# Fitting an antibody to a DUF2158 domain

How does an antibody grip a surface where acidic and basic side chains lie among hydrophobic ones, and backbone groups are also on offer? Any polar group it covers gives up water and needs a new partner, while any nonpolar patch needs a matching shape. This was the problem posed by a DUF2158 domain-containing protein from Asticcacaulis, whose sequence here may represent just one domain.

Target sequence: MGFMIGDTVQLKSGGPSMTVNNVDLDDYVYCDWFDEHGDRHSDKFKGDLLQGAAPAQTAAEEPVPVATPSL

Starting antibody Fv: VH: EVKLEESGGGLVQPGGSMKLSCVASRFDFRRTVFNWVRQSPEKGLEWVAQIYGGSQPTATHYAESVKGRFTISRDDSKSSVYLQMNNLRAEDTGIYYCTGNEFMNWGQGTLVTVSA VL: DIVMTQAAPSVPVTPGESVSISCRSSKSVVDNAGNTWLYWFLQRPGQSPQLLIYRASNRHSGVPDRFSGSGSGTAFTLRISRVEAEDVGVYYCMQSQKLPFTFGAGTKLELK

A model of the two together, with the target as the first chain:
């Protein structure tokens, strides 16, 4: 059971909470998040680098990825 | 098919409070990010607030015009998203839409009128 | 905030014609990975907005292929070929690259 679109994840090494917006056949997990300035960023990671994360952010602008998963 | 239904709108005086509800059906509600968007003749479509899926507490974001006055929340057990609106102003008047799934799904909207 | 500008408030069209609706953003809506966070919506009279195009060029499920989106960076176009009567309404662009998310003022498609 890998990650699914819509999951909130974080790198095992730390960093921002991210939203999964795609997973490809090579176990790359595509993530996006908003930085401290409100700008969206995207990157991909091997699933082994990721863990589930609770987005413990306040109402202020946070580096938490935004995705709208469809199951 | 997925469905969103807003409720809770009506007439309120300036400085008053109101809570909007959005009931979602046939969504994977826990994973779905929701947004409130409002529409008025003066300002058109205006994004208001966003709430993430995932473990509670979930991340939220607000338009600057509503920060400190509005609170978005969710109750996964009721498949519902809420918008608590306090210290309402005339410029908050409009139709409030609940939208989810990357803006793919919109409710029909609920009218909020802030008038003395 | 990123300002979304739809310079034409209305576009008259004869059924069967093709039309283009433009949208410009005050800053790039492209993220660090090259994703373009630009959306097009249609709001028909008396209805809520409905999604037509996401991420600049992707048609939402159920949207006819006569709708297409193009553009990059700060300049975007929605093209509607062979306009039908049901296409009348107001077309909005929106960006989700930067919080707060922002909409254009809309372009009304009118039958002439």
């Amino acid at each position: 059971m890998g990650f699914m679109i819509g999951d909130t994840v974080q790198l095992k090494s730390g960093g921002p909470s991210m939203t999964v917006n795609n997973v490809d056949l090579d176990d790359y997990v595509y993530c996006d998040w908003f930085d401290e300035h409100g700008d969206r960023h995207s990157d991909k990671f091997k699933g082994d680098l990721l863990q589930g994360a609770a987005p413990a952010q306040t109402a202020a602008e946070e580096p938490v990825p935004v995705a709208t998963p469809s199951l | 098919e997925v469905k969103l239904e807003e409720s809770g709108g009506g007439l309120v005086q300036p400085g008053g409070s109101m809570k909007l509800s959005c009931v979602a059906s046939r969504f994977d509600f826990r994973r779905t990010v929701f947004n409130w968007v409002r529409q008025s003749p003066e300002k058109g479509l205006e994004w208001v607030a966003q709430i993430y899926g995932g473990s509670q507490p979930t991340a939220t974001h607000y338009a600057e015009s509503v920060k400190g006055r509005f609170t978005i929340s969710r109750d996964d057990s009721k498949s519902s998203v809420y918008l608590q609106m306090n210290n309402l102003r005339a410029e908050d008047t409009g139709i409030y839409y609940c939208t989810g799934n990357e803006f793919m799904n919109w409710g029909q909207g609920t009218l909020v009128t802030v008038s003395a | 905030d990123i300002v979304m500008t739809q310079a034409a408030p209305s576009v008259p069209v004869t059924p069967g014609e093709s039309v283009s609706i433009s949208c410009r953003s005050s800053k790039s809506v492209v993220d660090n990975a090259g994703n373009t966070w630009l959306y097009w919506f249609l709001q028909r009279p008396g209805q809520s907005p409905q999604l037509l195009i996401y991420r600049a060029s992707n048609r939402h499920s159920g949207v006819p292929d006569r709708f297409s989106g193009s553009g990059s960076g700060t300049a975007f176009t929605l093209r509607i070929s062979r306009v039908e009567a049901e296409d009348v309404g107001v077309y909005y662009c929106m960006q989700s690259q930067k919080l707060p998310f922002t909409f254009g003022a809309g372009t009304k498609l009118e039958l002439k």

All structures and outcomes described here were computed from models of the interface, and none was measured. Numbering runs sequentially along each chain rather than following an antibody scheme. Antibody residues are labelled heavy or light.

In the starting model, light CDR-L3 lay along target H37 to R40 and against F34, while light CDR-L1 met target R40 to S42. Heavy R31 formed a salt bridge with target D7. Each step was built on, and compared with, the current lead, meaning the best design up to that point.

## CDR-L3 and the neighbouring loops

Step 1 made the substitution light S96P, and predicted affinity fell. The CDR-L3 serine had hydrogen-bonded to target R40 through both its backbone and its side chain. With proline, the complex could not be modelled reliably. Proline restricts the backbone, so it may have distorted a loop that needed to present its carbonyl groups to the target.

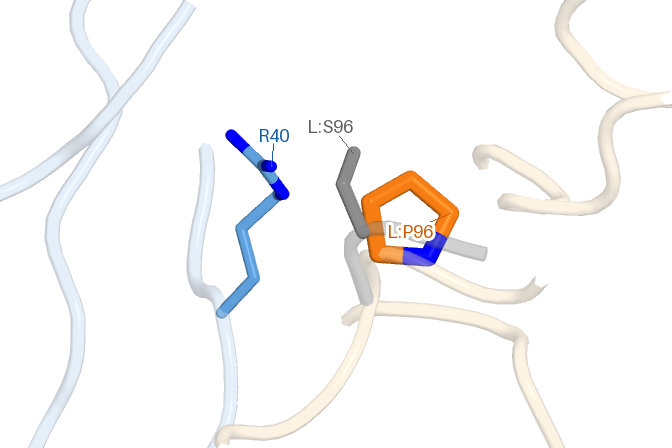
Light S96P beside target R40, with the old side chain in gray, the new one in orange and target residues in blue. The close-ups each come from a single predicted structure, whose polar contacts are dashed; the description keeps to bonds found in a majority of the models.

Step 2, heavy S55T, left predicted binding essentially unchanged. This CDR-H2 serine had no consistent contact, and threonine only grazed target A53 and P55 in a shifted pose. An extra methyl group at the rim apparently added little, and serine stayed.

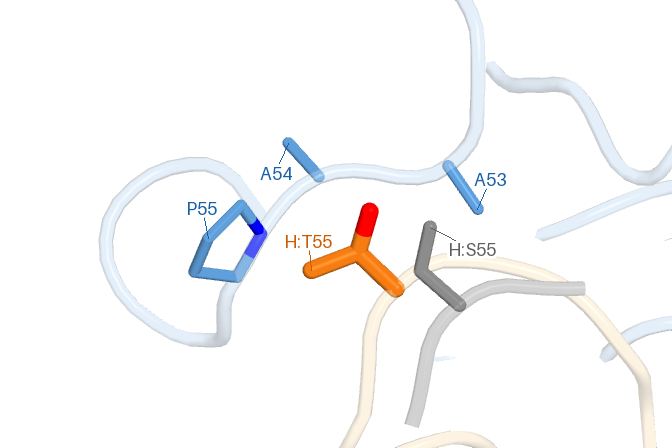
Heavy S55T with target A53, A54 and P55.

Step 3 combined light S96Y + P100Y + F101W and was predicted to bind more weakly. Light S96 had bonded to target R40, light F101 had rested on target F34, and light P100 had no stable partner. No dependable arrangement emerged for the variant. So much aromatic bulk may have crowded CDR-L3, though no single substitution could be blamed.

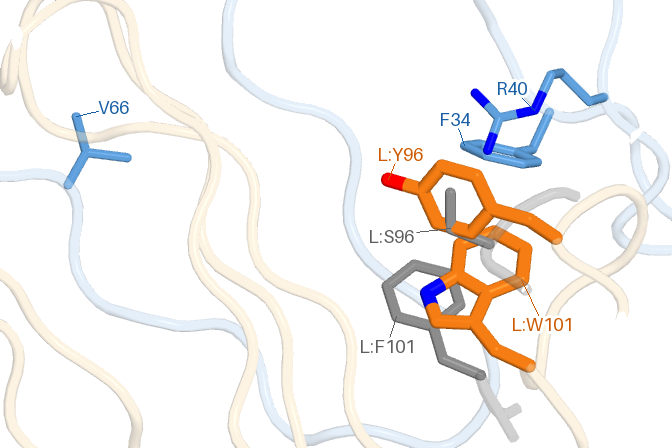
Light S96Y + F101W with target F34, R40 and V66.

In step 4, heavy N101M + light D31Q + light K98I was expected to hurt binding. Heavy N101 had made no regular contact, but light D31 had hydrogen-bonded to target S42. Light K98 had paired with target D39 and bonded to the backbone of target H37. Isoleucine cannot reproduce those lysine interactions, which is one possible explanation, but the new complex was too uncertain to show what happened.

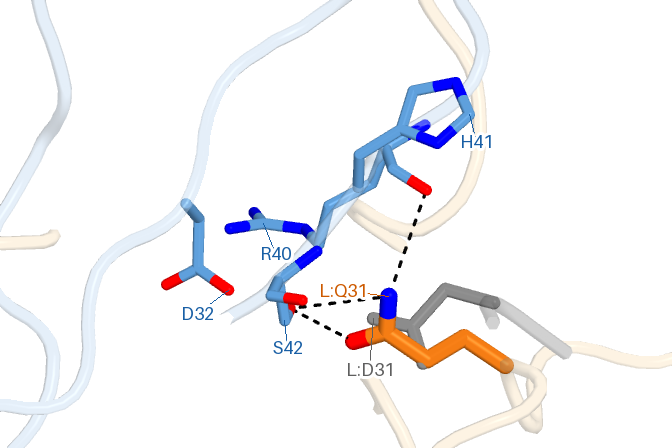
Light D31Q with target D32, R40, H41 and S42.

Step 5 introduced heavy D28I + light Q97W + light F101K, and predicted affinity dropped sharply. Heavy D28 had lacked a steady partner, whereas light Q97 had bonded to the backbone of target R40 and light F101 had covered target F34. The model found no convincing placement for this variant. Trading a polar amide for a large ring, and a ring for a charge, plausibly mismatched both spots. The starting design remained the current lead.

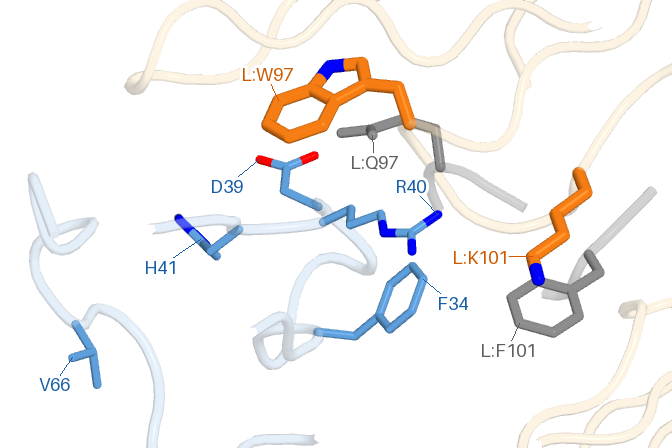
Light Q97W + F101K with target F34, D39, R40, H41 and V66.

## The surface around target T19, F34 and R40

Step 6, heavy V33I + heavy Y52W + light S96G, was predicted to boost binding. Heavy Y52 had only brushed target T19 and F34, but tryptophan spread across target T8, S17, M18, T19, W33 and F34. Heavy I33 reached target T19, where valine had made no lasting contact. Light G96 gave up the serine hydroxyl yet kept the backbone hydrogen bond to target R40. As the pose shifted, heavy R31 also packed against target G6, and heavy E102 formed a salt bridge with target R40.

The broad indole ring was an attractive explanation, since it could shield a largely uncharged surface from water. Its contribution was never isolated, however. All three substitutions were carried into the current lead.

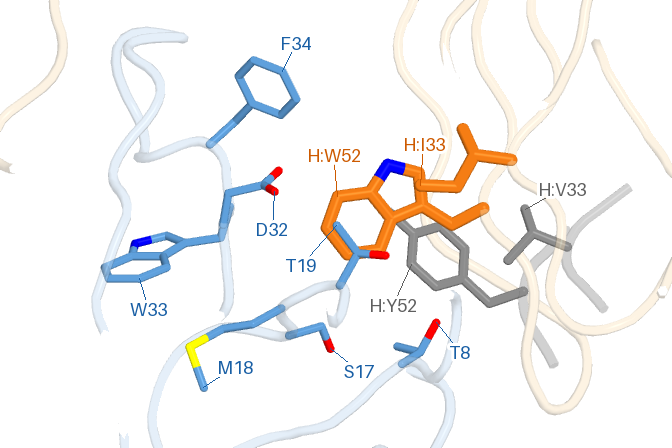
Heavy Y52W + V33I with target T8, S17, M18, T19, D32, W33 and F34.

With light Q97E, step 7 was expected to be a far weaker binder. Glutamine had engaged the backbone of target R40 through both its own backbone and its side chain, and the glutamate variant yielded no trustworthy pose. Glutamate is almost the same shape, but it lacks the amide's hydrogen-bond donor and brings a negative charge near target D39. Either difference could have mattered. A nearby arginine was evidently no guarantee that an acid would suit.

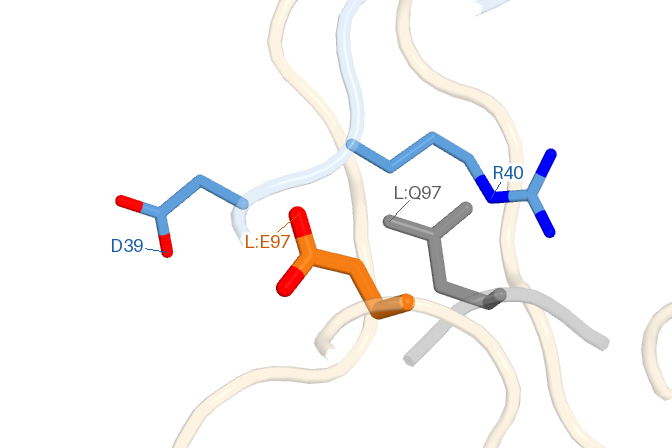
Light Q97E with target D39 and R40.

Predicted affinity fell steeply in step 8, heavy R31H + heavy G53K + light L99Q. Heavy R31 had paired with target D7, the backbone of heavy G53 had bonded to target T8, and light L99 had packed against target F34 and G38. The variant's position on the target was unresolved. Histidine is shorter than arginine and mostly neutral, lysine needs room that glycine does not, and glutamine makes a greasy contact polar. Any of these might have contributed.

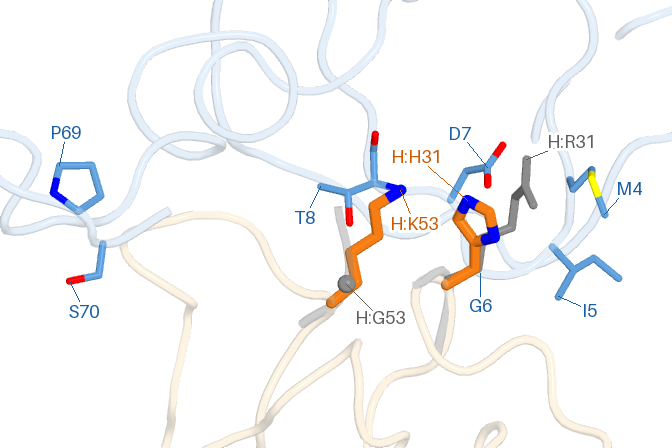
Heavy R31H + G53K with target M4, I5, G6, D7, T8, P69 and S70.

Step 9 made light L99F alone and was predicted to bind more tightly. Like leucine, phenylalanine packed against target F34 and G38 and kept the backbone-to-backbone hydrogen bond with G38. Its flat ring probably fitted this surface better, as a glycine leaves room for close approach. Elsewhere, heavy P57 gained a backbone hydrogen bond with target A56, and light K98 packed against target D39. Light F99 joined the current lead.

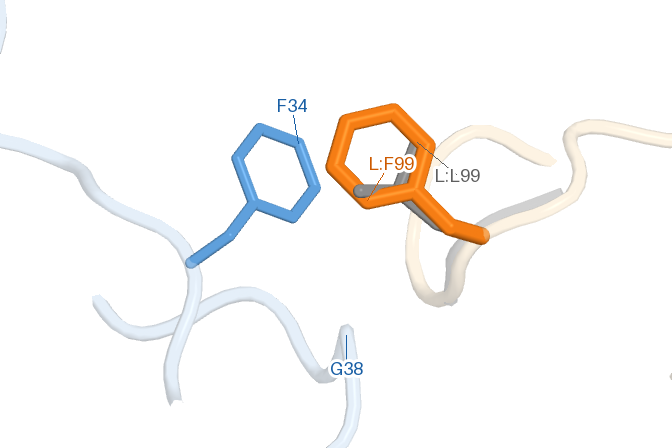
Light L99F with target F34 and G38, the old binder superimposed on the new pose.

Step 10, heavy I33L + heavy S55T + light N35A, was predicted to diminish binding. Heavy L33 lost isoleucine's contact with target T19, and heavy T55 lost serine's contact with target P55. Light A35 could not keep asparagine's hydrogen bond to target S42. Heavy W52 also came away from target T19, and light Q97 stopped packing against target R40, although light N32 gained a hydrogen bond to target H41. Heavy S55T had been neutral in step 2, which cast suspicion on the other two substitutions, but the lead had changed since then.

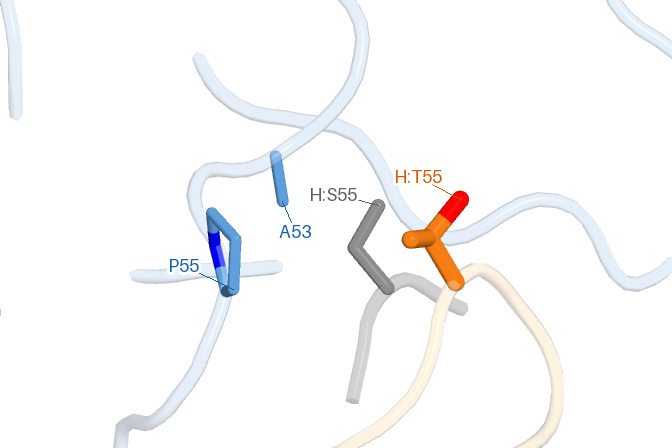
Heavy S55T with target A53 and P55.

## The heavy-chain loops near target D7 and T8

In step 11, heavy P57Y lowered predicted affinity. Proline's backbone had bonded to target A56, whereas tyrosine found no consistent partner. Heavy W52 and heavy G53 both lost their contacts with target T8 as well. This suggested that proline helped hold CDR-H2 in a shape that served its neighbours.

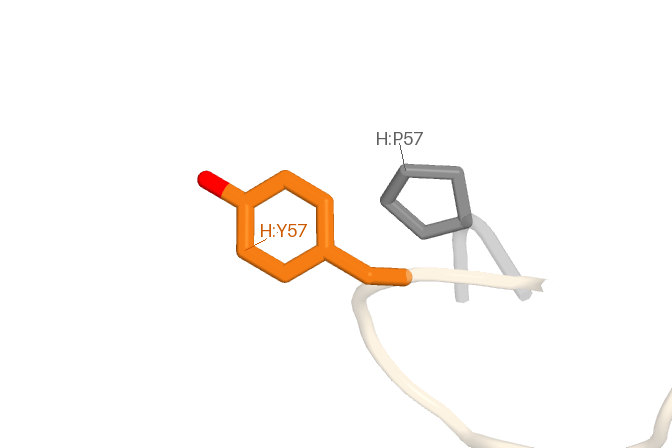
Heavy P57Y, with the old binder superimposed on the new pose and no target residue near enough to be drawn.

Heavy G53D, in step 12, was also expected to hurt binding. Aspartate hydrogen-bonded to target T8 in place of glycine's backbone, but the pose shifted and heavy P57 lost its bond to target A56. The side chain may have prevented the loop from approaching as closely, and it put a negative charge in the neighbourhood of target D7.

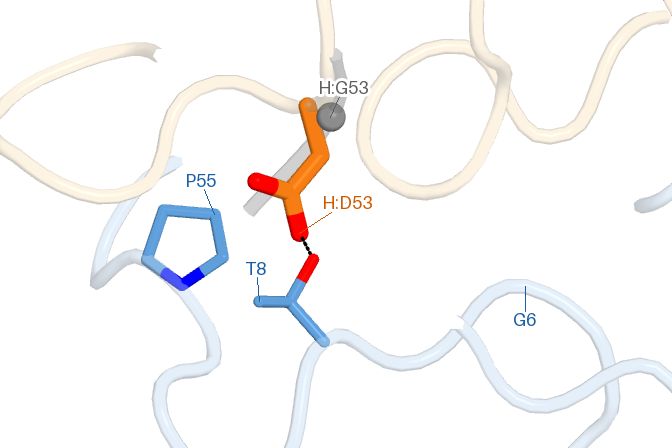
Heavy G53D with target G6, T8 and P55, the old binder superimposed on the new pose.

Step 13, heavy R31Y, was predicted to bind much more weakly. Arginine had lain against target M4, G6 and D7 and formed a salt bridge with D7. Tyrosine offered only a backbone hydrogen bond to target T8, and the bond between heavy P57 and target A56 disappeared. A neutral ring apparently could not replace a long, flexible side chain ending in a positive charge.

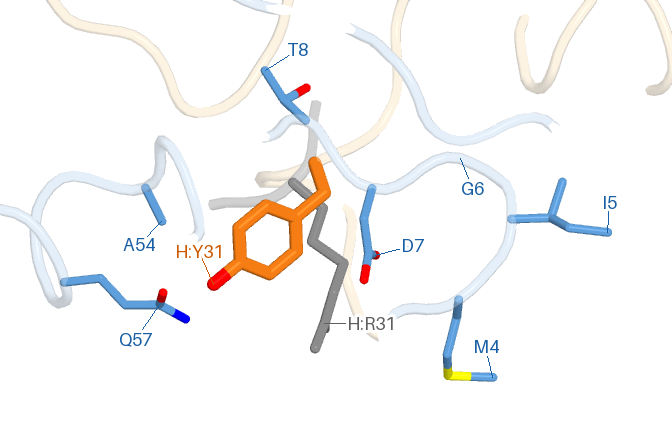
Heavy R31Y with target M4, I5, G6, D7, T8, A54 and Q57.

Step 14 tried heavy Q50F, and predicted affinity declined. Glutamine had scarcely reached target F34, and phenylalanine did pack against it, but the pose moved. Heavy R31 gained backbone hydrogen bonding to target T8 while losing contact with target G6. Heavy W52 left target T8, and heavy P57 lost its bond to target A56. The new aromatic contact seemed to cost more in the surrounding fit than it returned.

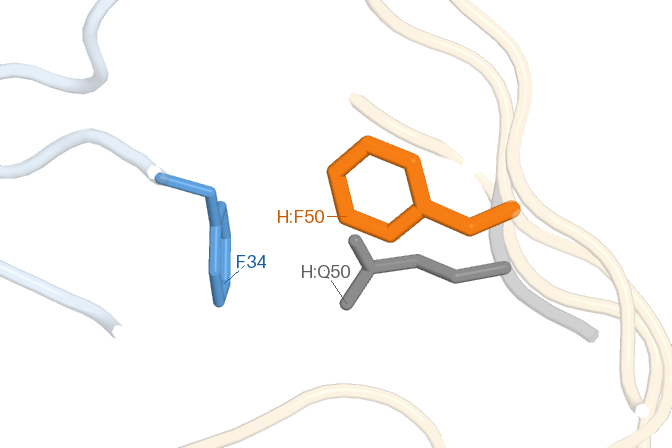
Heavy Q50F with target F34.

Heavy R31L caused a large fall in predicted affinity in step 15. Leucine still touched target D7, but it could not form arginine's salt bridge and no longer packed against target M4 or G6. An added contact between heavy W52 and target W33 did not compensate. Together with the tyrosine result, this pointed to a need for arginine's charge and reach, which hydrophobic bulk could not supply.

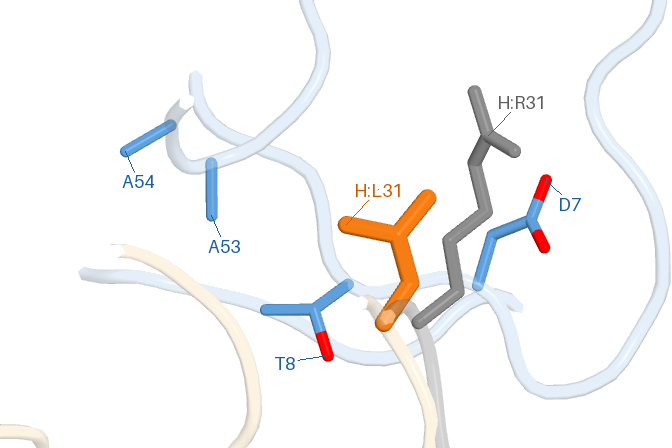
Heavy R31L with target D7, T8, A53 and A54, the old binder superimposed on the new pose.

## The CDR-L1 and CDR-H2 edges

Step 16 made light A33G, and predicted affinity rose. Alanine and glycine each only skimmed target S42, and light Q97 lost its packing against target R40, so the contacts did not explain the gain. Glycine may have let CDR-L1 adopt a less strained turn. The substitution was kept in the current lead.

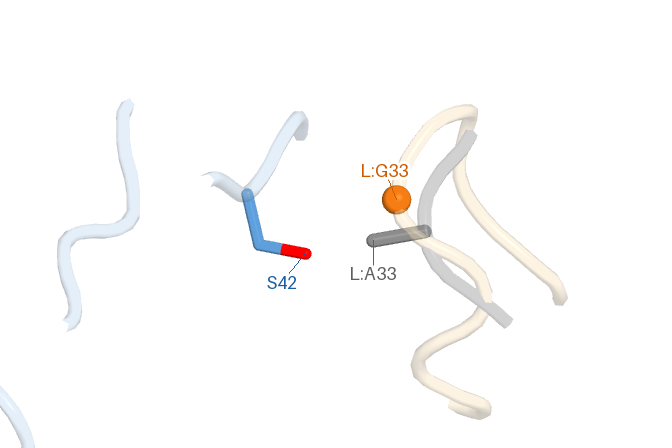
Light A33G with target S42.

Step 17, heavy G53E, was expected to be a weaker binder. As with aspartate, a side-chain hydrogen bond to target T8 replaced the backbone one, the pose shifted, and heavy P57 lost its bond to target A56. Heavy S55 picked up a contact with target A54, but that was not enough. Lengthening the acid did not rescue it, consistent with a position that favored glycine's small size or backbone freedom.

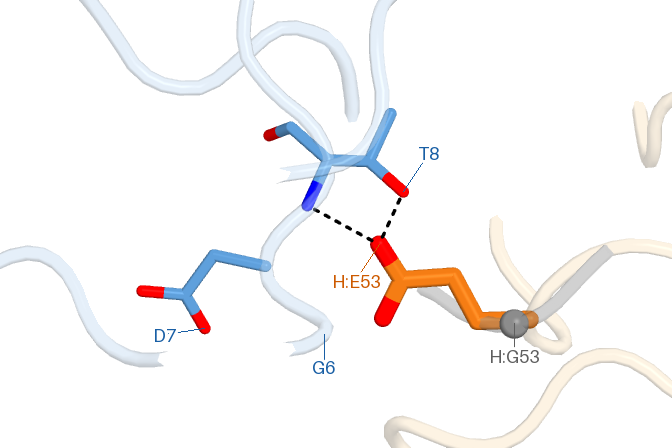
Heavy G53E with target G6, D7 and T8, the old binder superimposed on the new pose.

Step 18, heavy S55D, made no appreciable difference to predicted binding. Serine had packed against target P55, and aspartate touched it only lightly. Like the threonine in step 2, this suggested a forgiving position at the rim. Serine was retained.

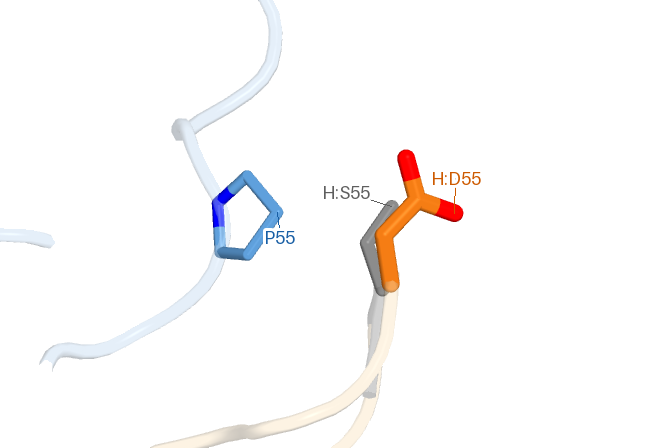
Heavy S55D with target P55.

## The interface as a whole

The best design came from step 16 and carried heavy V33I + Y52W and light A33G + S96G + L99F. It was predicted to bind far more tightly than the starting antibody, with moderate confidence in the modelled interface.

Its sequence: VH: EVKLEESGGGLVQPGGSMKLSCVASRFDFRRTIFNWVRQSPEKGLEWVAQIWGGSQPTATHYAESVKGRFTISRDDSKSSVYLQMNNLRAEDTGIYYCTGNEFMNWGQGTLVTVSA VL: DIVMTQAAPSVPVTPGESVSISCRSSKSVVDNGGNTWLYWFLQRPGQSPQLLIYRASNRHSGVPDRFSGSGSGTAFTLRISRVEAEDVGVYYCMQGQKFPFTFGAGTKLELK

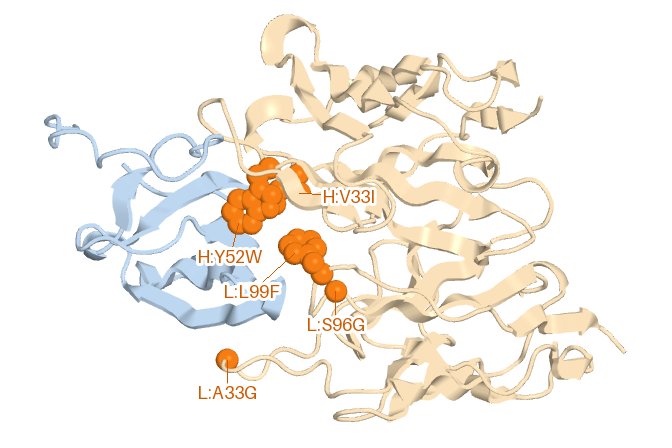
The whole final complex, with the target in pale blue, the binder in pale orange and side chains that differ from the start as orange spheres.

The predictions favored a nonpolar centre flanked by well-matched polar groups. Heavy W52 and I33 covered the surface around target T19, while heavy W52, light F99 and light F101 gathered around target F34. Of these, only light F99 was shown to help on its own.

On one flank, the models strongly preferred a long, positive side chain, heavy R31, against target D7. On the other, they favored neutral light Q97 along the backbone of target R40. The best design also paired light K98 with target D39 and heavy E102 with target R40, though that glutamate sat near the like charge of target D32. Polar light D31, N32 and N35 bonded to target S42.

Loop shape appeared to matter too. The predictions favored glycine at heavy 53 and light 33 and proline at heavy 57, accepted glycine at light 96, and left some freedom at heavy 55. They argued against neutral replacements for heavy R31, acids at light 97 or heavy 53, proline at light 96, and aromatic bulk at heavy 50 or 57 that disturbed the contacts around it.